User: I'm looking at a 74-residue minibinder designed against a YceI family protein from Solirubrobacterales. How does the starting design sit on the target?
Target: MTVTQQRLPTGTWQSDPVHSSVTFRVKHLGVSTFRAGFAEIDASYDGDSGTLTGSVPVASLDISQEDLRGHLLSAEFFDADRHPEVRFTATEVHRGDGDALVVPGELTISGVTKPVQARGRIGEPGDGMGGDRRIEIELSATIDRRDFGMDWQAELPGGKVAVANDVTLEVVLELTQPAE
Starting binder: MTILEKKIKILEERNPENYDELIDAFYELGESVKEKNFGQYLLFRHLGESVYEISDEDLDKLLEFVREYKEATQ

This is the structural model for those sequences.
Amino acid sequence: MTVTQQRLPTGTWQSDPVHSSVTFRVKHLGVSTFRAGFAEIDASYDGDSGTLTGSVPVASLDISQEDLRGHLLSAEFFDADRHPEVRFTATEVHRGDGDALVVPGELTISGVTKPVQARGRIGEPGDGMGGDRRIEIELSATIDRRDFGMDWQAELPGGKVAVANDVTLEVVLELTQPAE
Amino acid sequence: MTILEKKIKILEERNPENYDELIDAFYELGESVKEKNFGQYLLFRHLGESVYEISDEDLDKLLEFVREYKEATQ
């Protein structure tokens, strides 16, 4: 029996910013999880070329503690003044058996571009209130922040580190396509 | 019931003495590193200001961490 790869929809799809999100998480103190999101996201999928792109403004980082937000926007982390957005581009979106997605692409953070493999799921397509078509895509990827020049660290007693190097990115996209 | 009132009720039903211990510990740890590593001070302060968002599982692990950290620095 051969496992068949289901096809992805054709045409142009655009993210709905109200129902789409990007978050990251990283271990803090070896035991705690720091989570934060970006308040703005713009993503699109071109089903004719197979191209998926996305971007978030770094300044949309949604952290209520202003001094910590400022530290993360500084040159020790995102360096937002010089590199105002995080970008992802992929020219292939692979749908495996069932709902599984594998998306090899390139991630740009702080002006540094690295290959990354995002993995996730695609939901069943549906119809929106205005007759537009809608599909939900969930993707995640784990990166090493040092690959992007984000190597700030504090060493704690006992040889522990304050912030892990592995960062998990989690993306939920609700993609829409106007009715023809 | 407001979102704030719901959060207060959740905190009152948990073990509030554990939250106080964590707040005190993160303040002390933050002050101890503030002049040497301002970034670490900010992270400890963030943990102290966000204790009500800590999961039950992480709460126990963080209590163990701060107790071990204090013993390691004596």
């Amino acid at each position: 029996m051969t496992v068949t790869q289901q096809r992805l929809p054709t045409g142009t799809w655009q993210s709905d910013p109200v129902h789409s999100s990007v978050t990251f998480r990283v271990k803090h103190l070896g035991v705690s999880t720091f989570r934060a999101g970006f308040a703005e996201i713009d993503a699109s999928y071109d089903g004719d070329s197979g191209t998926l792109t996305g971007s978030v403004p770094v300044a949309s980082l949604d952290i209520s503690q202003e001094d910590l937000r400022g530290h993360l926007l500084s040159a020790e982390f995102f360096d937002a003044d010089r590199h105002p957005e995080v970008r992802f581009t992929a020219t292939e979106v692979h749908r495996g058996d069932g709902d599984a997605l594998v998306v090899p692409g390139e991630l740009t953070i702080s002006g540094v571009t690295k290959p990354v493999q995002a993995r996730g799921r695609i939901g069943e397509p549906g119809d929106g209130m205005g007759g537009d078509r809608r599909i939900e895509i969930e993707l995640s990827a784990t990166i090493d922040r040092r690959d992007f020049g984000m190597d700030w660290q504090a060493e704690l007693p006992g040889g522990k580190v304050a912030v892990a190097n592995d960062v998990t990115l989690e993306v939920v996209l609700e993609l829409t396509q106007p009715a023809e | 019931m407001t979102i704030l009132e719901k959060k207060i009720k959740i905190l009152e039903e948990r073990n509030p003495e554990n939250y106080d211990e964590l707040i005190d510990a993160f303040y002390e740890l933050g002050e101890s590193v503030k002049e040497k590593n301002f970034g670490q001070y900010l992270l400890f302060r963030h943990l102290g200001e966000s204790v009500y968002e800590i999961s039950d599982e992480d709460l126990d692990k963080l209590l163990e961490f701060v107790r071990e950290y204090k013993e390691a620095t004596q």

Advisor: It has no reliable placement. The modelled complex is too uncertain to say which of its side chains meet the target, so early changes can be described by their chemistry but not by contacts gained or lost. The poses are computed, and each effect I describe comes from a structure prediction model's score for the interface, with no experiment behind it.

User: Take L42Y, H46Q and D58N together. The first two are on helix 3, the third on helix 4. Do they favour binding?

Advisor: They are predicted to disfavour it, so the starting design stays the running best. Leu42 gains a ring and a hydroxyl, His46 becomes a neutral amide, and Asp58 loses its negative charge. Neither the old side chains nor the new ones have a trustworthy position on the target, so the contacts give no reason, and the three effects can't be separated.

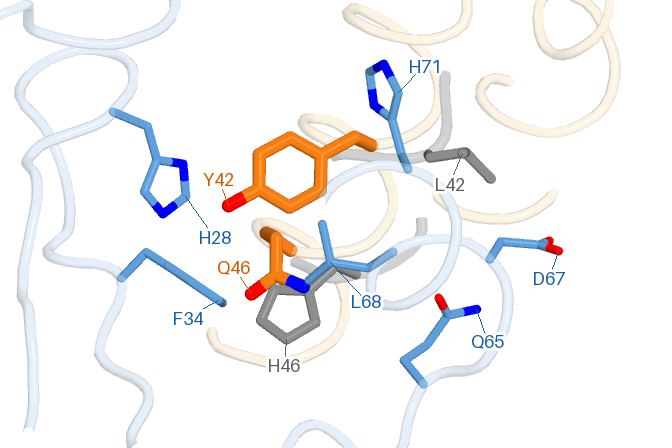
The L42Y and H46Q mutations, with old side chains in gray, new ones in orange and target residues, including His28, Phe34, Asp67 and Leu68, in blue. In every panel, a dashed line is a polar contact in that particular model; the description keeps to bonds found in a majority of the models.

User: Next is E49R alone, also on helix 3. Can this variant out-bind the running best?

Advisor: No, it is expected to fall short, and it is not kept. The mutation swaps a negative side chain for a longer, positive one. That reversal of charge may be what hurts, but with no dependable pose before or after, no target partner can be named.

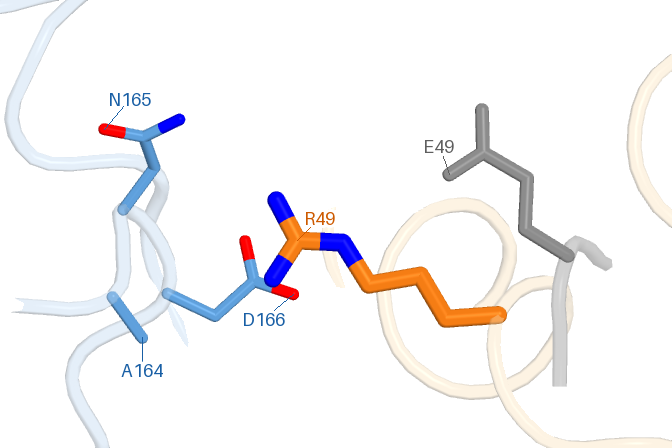
The E49R mutation, with the old binder laid onto the new pose and the target's Ala164, Asn165 and Asp166 drawn.

User: How should L42F, F65L and E68D rank against the running best? Positions 65 and 68 are on helix 4.

Advisor: Below it, by prediction, so the starting design still leads. Leu42 becomes aromatic, Phe65 loses its ring, and Glu68 keeps its charge on a shorter side chain. The placement remains unclear, so the loss can't be pinned on any one of them.

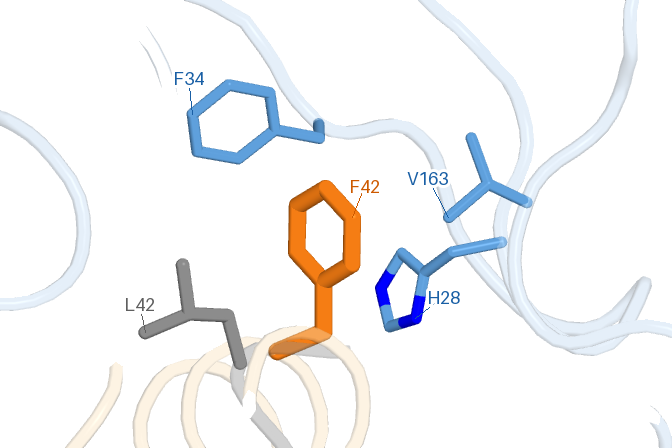
The L42F mutation, with the old binder laid onto the new pose and the target's His28, Phe34 and Val163 drawn.

User: What about F65L with E68R instead? Does that pair favour binding?

Advisor: It is predicted to disfavour binding, and neither mutation is carried forward. Phe65 again gives up its aromatic ring, while position 68 now flips from negative to positive. Either could contribute, but the pair was modelled together and neither residue has a settled contact to judge by.

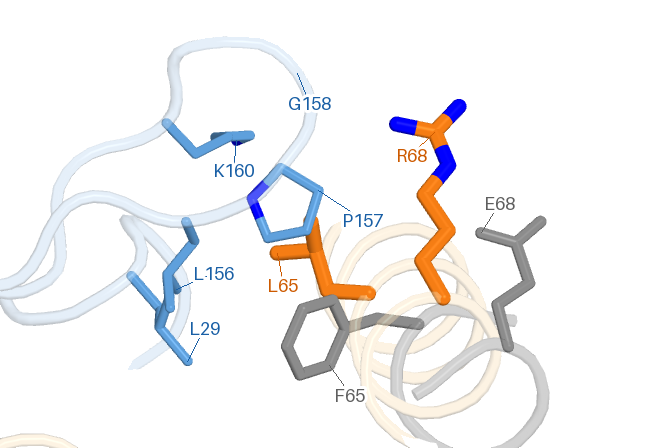
The F65L and E68R mutations, with the old binder laid onto the new pose and the target's Leu29, Leu156, Pro157 and Lys160 among the residues drawn.

User: Now N37F, in the loop before helix 3, with L42K and L43W on that helix. Can this variant out-bind the running best?

Advisor: No, the model puts it behind, and the starting design stays. Asn37 turns from polar to aromatic, Leu42 from greasy to positively charged, and Leu43 into a much bulkier ring system. Without a reliable pose, the contacts don't show which change matters.

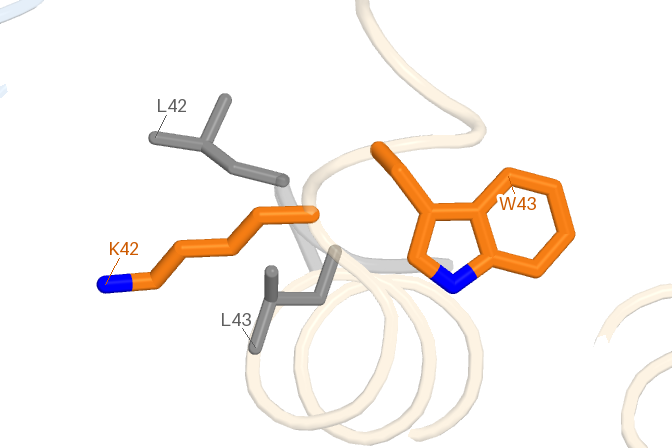
The L43W and L42K mutations, with the old binder laid onto the new pose and no target residue close enough to be drawn.

User: How should A25L, H46Q and T73I rank against the running best? They fall on helices 2, 3 and 4.

Advisor: Above it, by a large predicted margin, so all three are carried forward. The complex now has a confident pose. Gln46 sits against His28 and Phe34, and its side chain hydrogen-bonds to Ser32 and to the backbone of Thr33. Leu25 and Ile73 have no lasting contact with the target. Gln46 is the visible link to the interface, but the gain belongs to the trio: H46Q also appeared in the losing first step, and no variant isolates it.

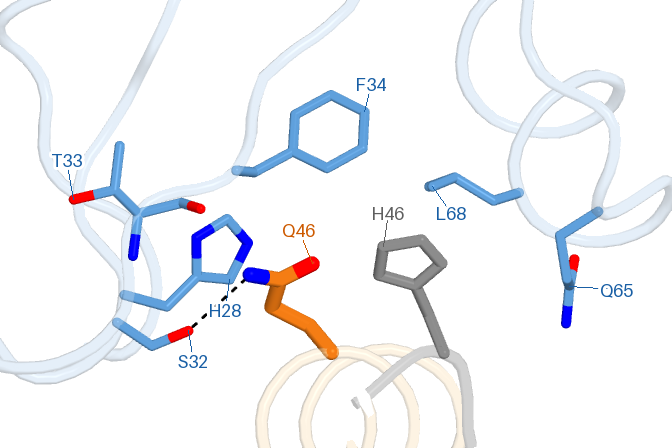
The H46Q mutation, with the target's His28, Ser32, Thr33 and Phe34 among the residues drawn.

User: With those three in place, does E49D favour binding?

Advisor: Yes, it is predicted to favour binding, and it joins the running best. Aspartate keeps glutamate's negative charge on a side chain one carbon shorter. Neither residue holds a steady contact with the target, so the interface doesn't explain the improvement.

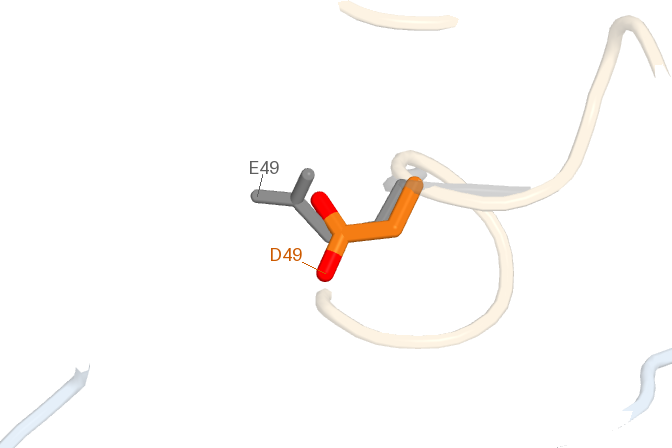
The E49D mutation, with no target residue close enough to be drawn.

User: Can the R45H variant, on helix 3, out-bind the running best?

Advisor: No, it is predicted to fall far short, so Arg45 stays. In the running best, Arg45 lies against the target's Gln65. Histidine is shorter and less strongly charged, which may leave that neighbour poorly covered. The confident pose disappears as well, so no replacement contact can be read.

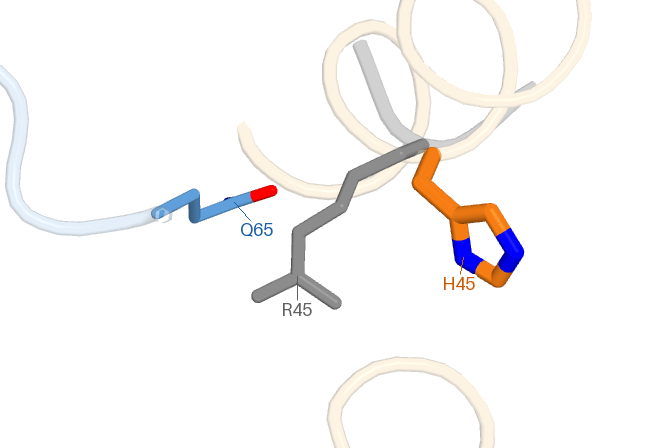
The R45H mutation beside the target's Gln65.

User: How should Q46F with E68G rank against the running best?

Advisor: Far below it, by prediction, and both are dropped. Gln46 was hydrogen-bonding to Ser32 and the Thr33 backbone, and Glu68 on helix 4 was forming a salt bridge with Lys160. A phenylalanine side chain can't hydrogen-bond that way, and glycine has no charge to offer, so both losses plausibly matter. The reliable pose goes too, and the pair doesn't reveal each mutation's share.

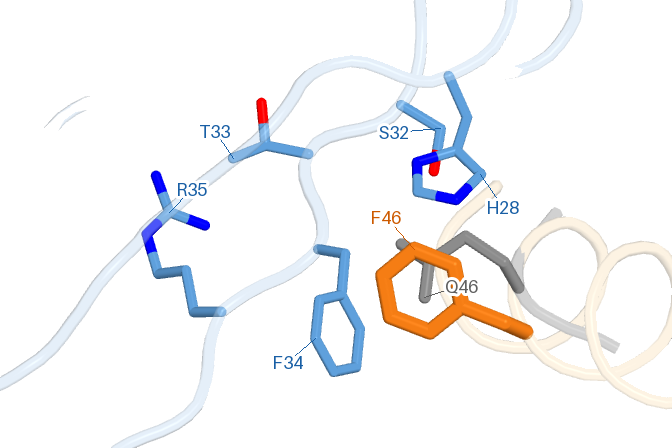
The Q46F mutation, with the variant laid onto the earlier design's pose and the target's His28, Ser32, Thr33 and Phe34 among the residues drawn.

User: Does L42H, on its own, favour binding?

Advisor: It is predicted to disfavour binding strongly, so Leu42 is retained. Leucine nestles against Asp67, Leu68 and His71. Histidine keeps Leu68, adds Phe34 and gains a hydrogen bond to His28, but leaves Asp67 and His71. Nearby, the binder's Tyr41 also loses its hydrogen bond to Asp67, though it now touches Gln65, and Phe38 picks up Leu68. The likely reason is that a polar ring is a poorer fit than a greasy side chain here, and the new hydrogen bond doesn't make up for it.

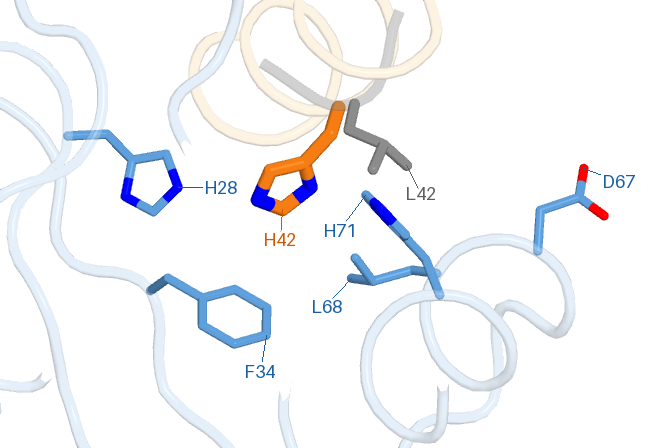
The L42H mutation, with the target's His28, Phe34, Asp67, Leu68 and His71 drawn.

User: And L42Y alone? Can it out-bind the running best?

Advisor: No, it is modelled as far weaker, and leucine stays again. Tyrosine is larger and carries a hydroxyl, so it may not fit where Leu42 meets Asp67, Leu68 and His71. The pose is no longer dependable, which leaves that as an inference.

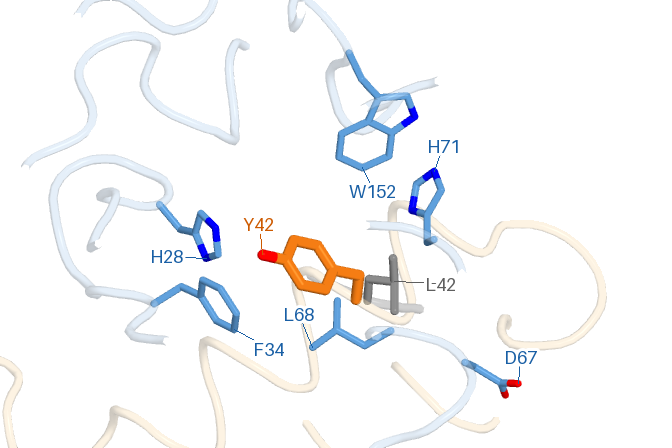
The L42Y mutation, with the target's Asp67, Leu68, His71 and Trp152 among the residues drawn.

User: How should I23V with L29Y, both on helix 2, rank against the running best?

Advisor: Above it, by prediction, so both are carried forward. Val23 is slightly smaller than isoleucine, and Tyr29 brings an aromatic ring and a hydroxyl. None of these side chains, old or new, keeps a steady contact with the target. The contacts therefore don't explain the gain, and it can't be divided between the two.

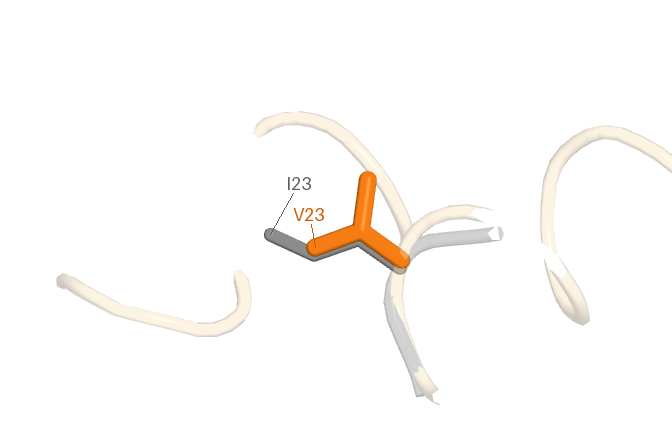
The I23V mutation, with no target residue close enough to be drawn.

User: Does L47F with F65W favour binding?

Advisor: The pair is predicted to disfavour it strongly, and neither is kept. Leu47, on helix 3, rests on the target's Leu29. Phe65, on helix 4, covers Leu29, Leu156 and Lys160. Both replacements are bulkier, so crowding around Leu29 is a possible cause, but the confident pose is lost and the two effects stay entangled.

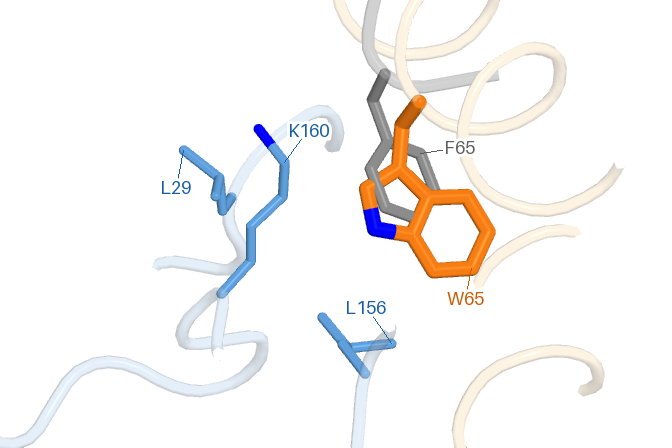
The F65W mutation, with the target's Leu29, Leu156 and Lys160 drawn.

User: Can F38A, L42A and F65W together out-bind the running best?

Advisor: No, the prediction is a large loss, and the running best is unchanged. Phe38 touches Asp67 and His71, and Leu42 touches those two plus Leu68. Alanine is much smaller at both places, so that greasy cover probably shrinks, while tryptophan enlarges position 65. The pose fails, and the blame can't be assigned to one mutation.

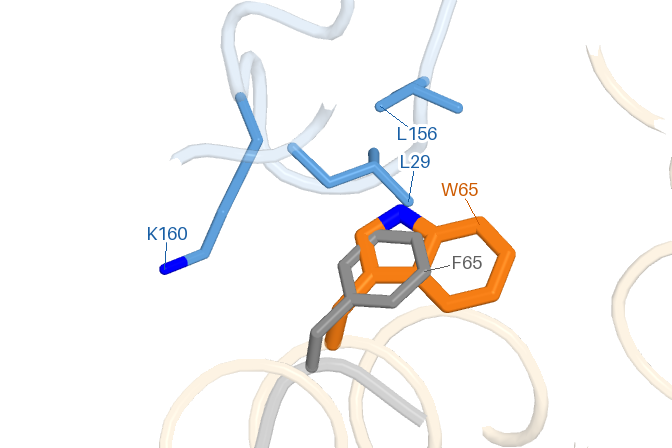
The F65W mutation in this triple variant, with the target's Leu29, Leu156 and Lys160 drawn.

User: How should I54V, in the loop between helices 3 and 4, rank against the running best?

Advisor: Far below it, by prediction, so Ile54 stays. Isoleucine lies against the target's Val31, whereas the smaller valine only grazes it. Lost greasy contact may contribute, although a single weakened neighbour seems a thin explanation for so large a drop.

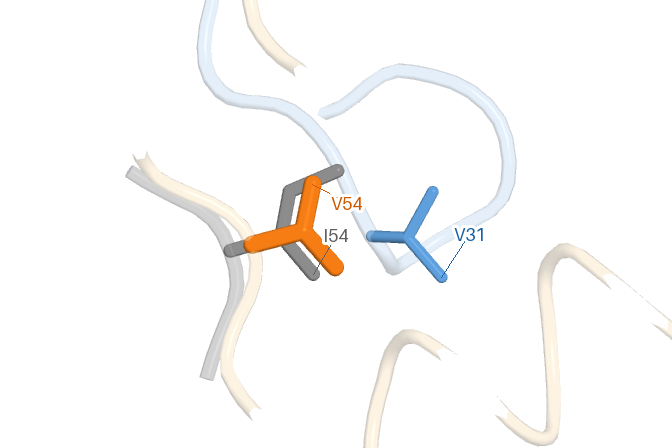
The I54V mutation beside the target's Val31.

User: Does D58G, at helix 4, favour binding?

Advisor: It does neither: the predicted effect is about nil, and Asp58 is kept. Aspartate leans on Val31, and glycine, with no side chain, hardly reaches it. That contact appears to add little at this position.

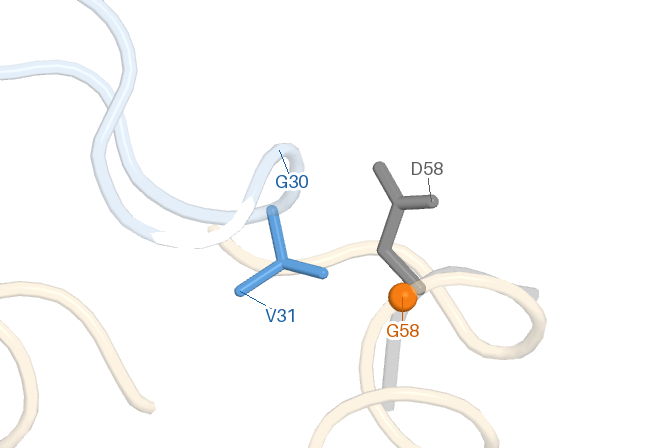
The D58G mutation, with the target's Gly30 and Val31 drawn.

User: Can I54Y with A72I, the second on helix 4, out-bind the running best?

Advisor: No, it is expected to fall far short, and neither is adopted. Tyr54 keeps Val31 and adds Ser32, while Ile72 still meets Pro157 as Ala72 did. On contacts alone this looks no poorer, so they don't explain the loss. Both side chains are larger than those they replace, but the pair can't show which one hurts.

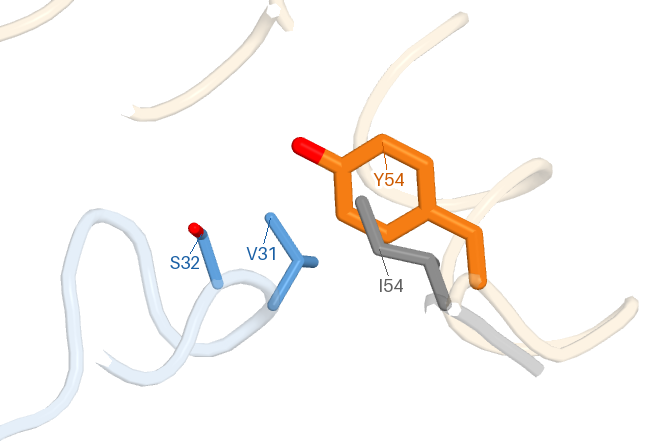
The I54Y mutation, with the target's Val31 and Ser32 drawn.

User: How should F38I, on helix 3, rank against the running best?

Advisor: Level with it, by prediction, so Phe38 remains. Isoleucine is greasy but lacks the ring, and it has no steady hold on Asp67 or His71. Losing those contacts costs almost nothing in the model, which suggests that they matter little by themselves.

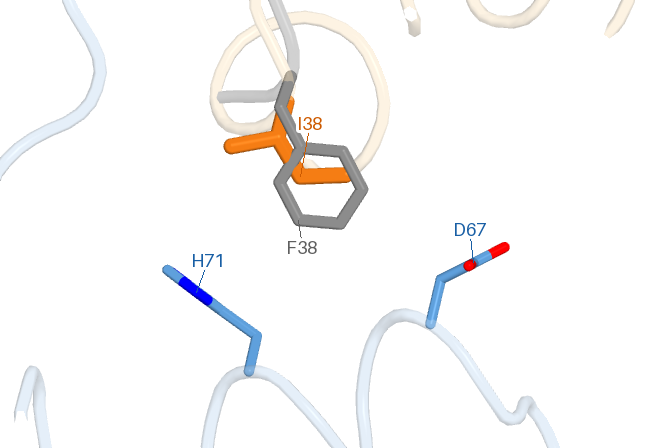
The F38I mutation, with the target's Asp67 and His71 drawn.

User: Which design is the overall best, then?

Advisor: It is the one carrying A25L, H46Q, T73I, E49D, I23V and L29Y, predicted to be far better than the start.
Final binder: MTILEKKIKILEERNPENYDELVDLFYEYGESVKEKNFGQYLLFRQLGDSVYEISDEDLDKLLEFVREYKEAIQ

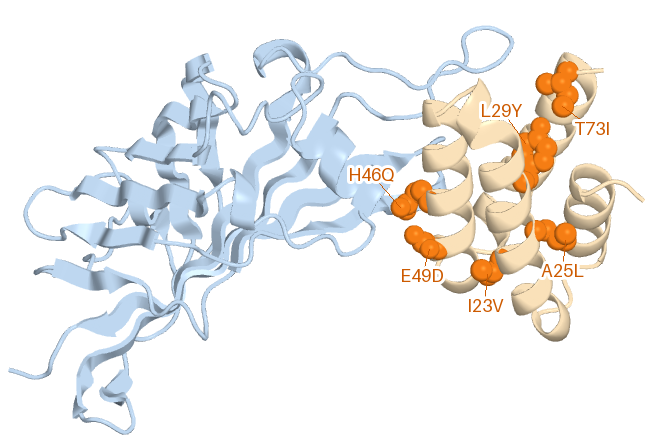
The whole final complex, with the target in pale blue, the binder in pale orange and the side chains that differ from the start as orange spheres.

User: What does this target want from a binder?

Advisor: The predictions favor a helix 3 with a greasy face and well-placed polar groups. Leu42 belongs against Asp67, Leu68 and His71: histidine and tyrosine each fail there alone. Leu43 and Leu47 extend the greasy face around Leu29, though they changed only in combinations. Gln46 suits the polar edge at Ser32 and Thr33, with the doubt that its mutations always came with others. Arg45 is worth keeping beside Gln65, at least over histidine.

On helix 4, Phe65 covers Leu29, Leu156 and Lys160. Every variant that changed it lost, always alongside other mutations, so keeping it is the cautious choice. Charges should face their opposites: Lys34 pairs with Asp67, Glu53 with Arg35 and Glu68 with Lys160, although none of these pairs was tested alone. In the loop, Ile54 is favored over valine beside Val31.

Avoid polar or bulkier replacements at Leu42, and be wary of added bulk at 47 and 65. Phe38 and Asp58 look more tolerant, since F38I and D58G change little. Don't judge by contacts alone, either: E49D and the helix 2 pair improve the prediction without steadily touching the target.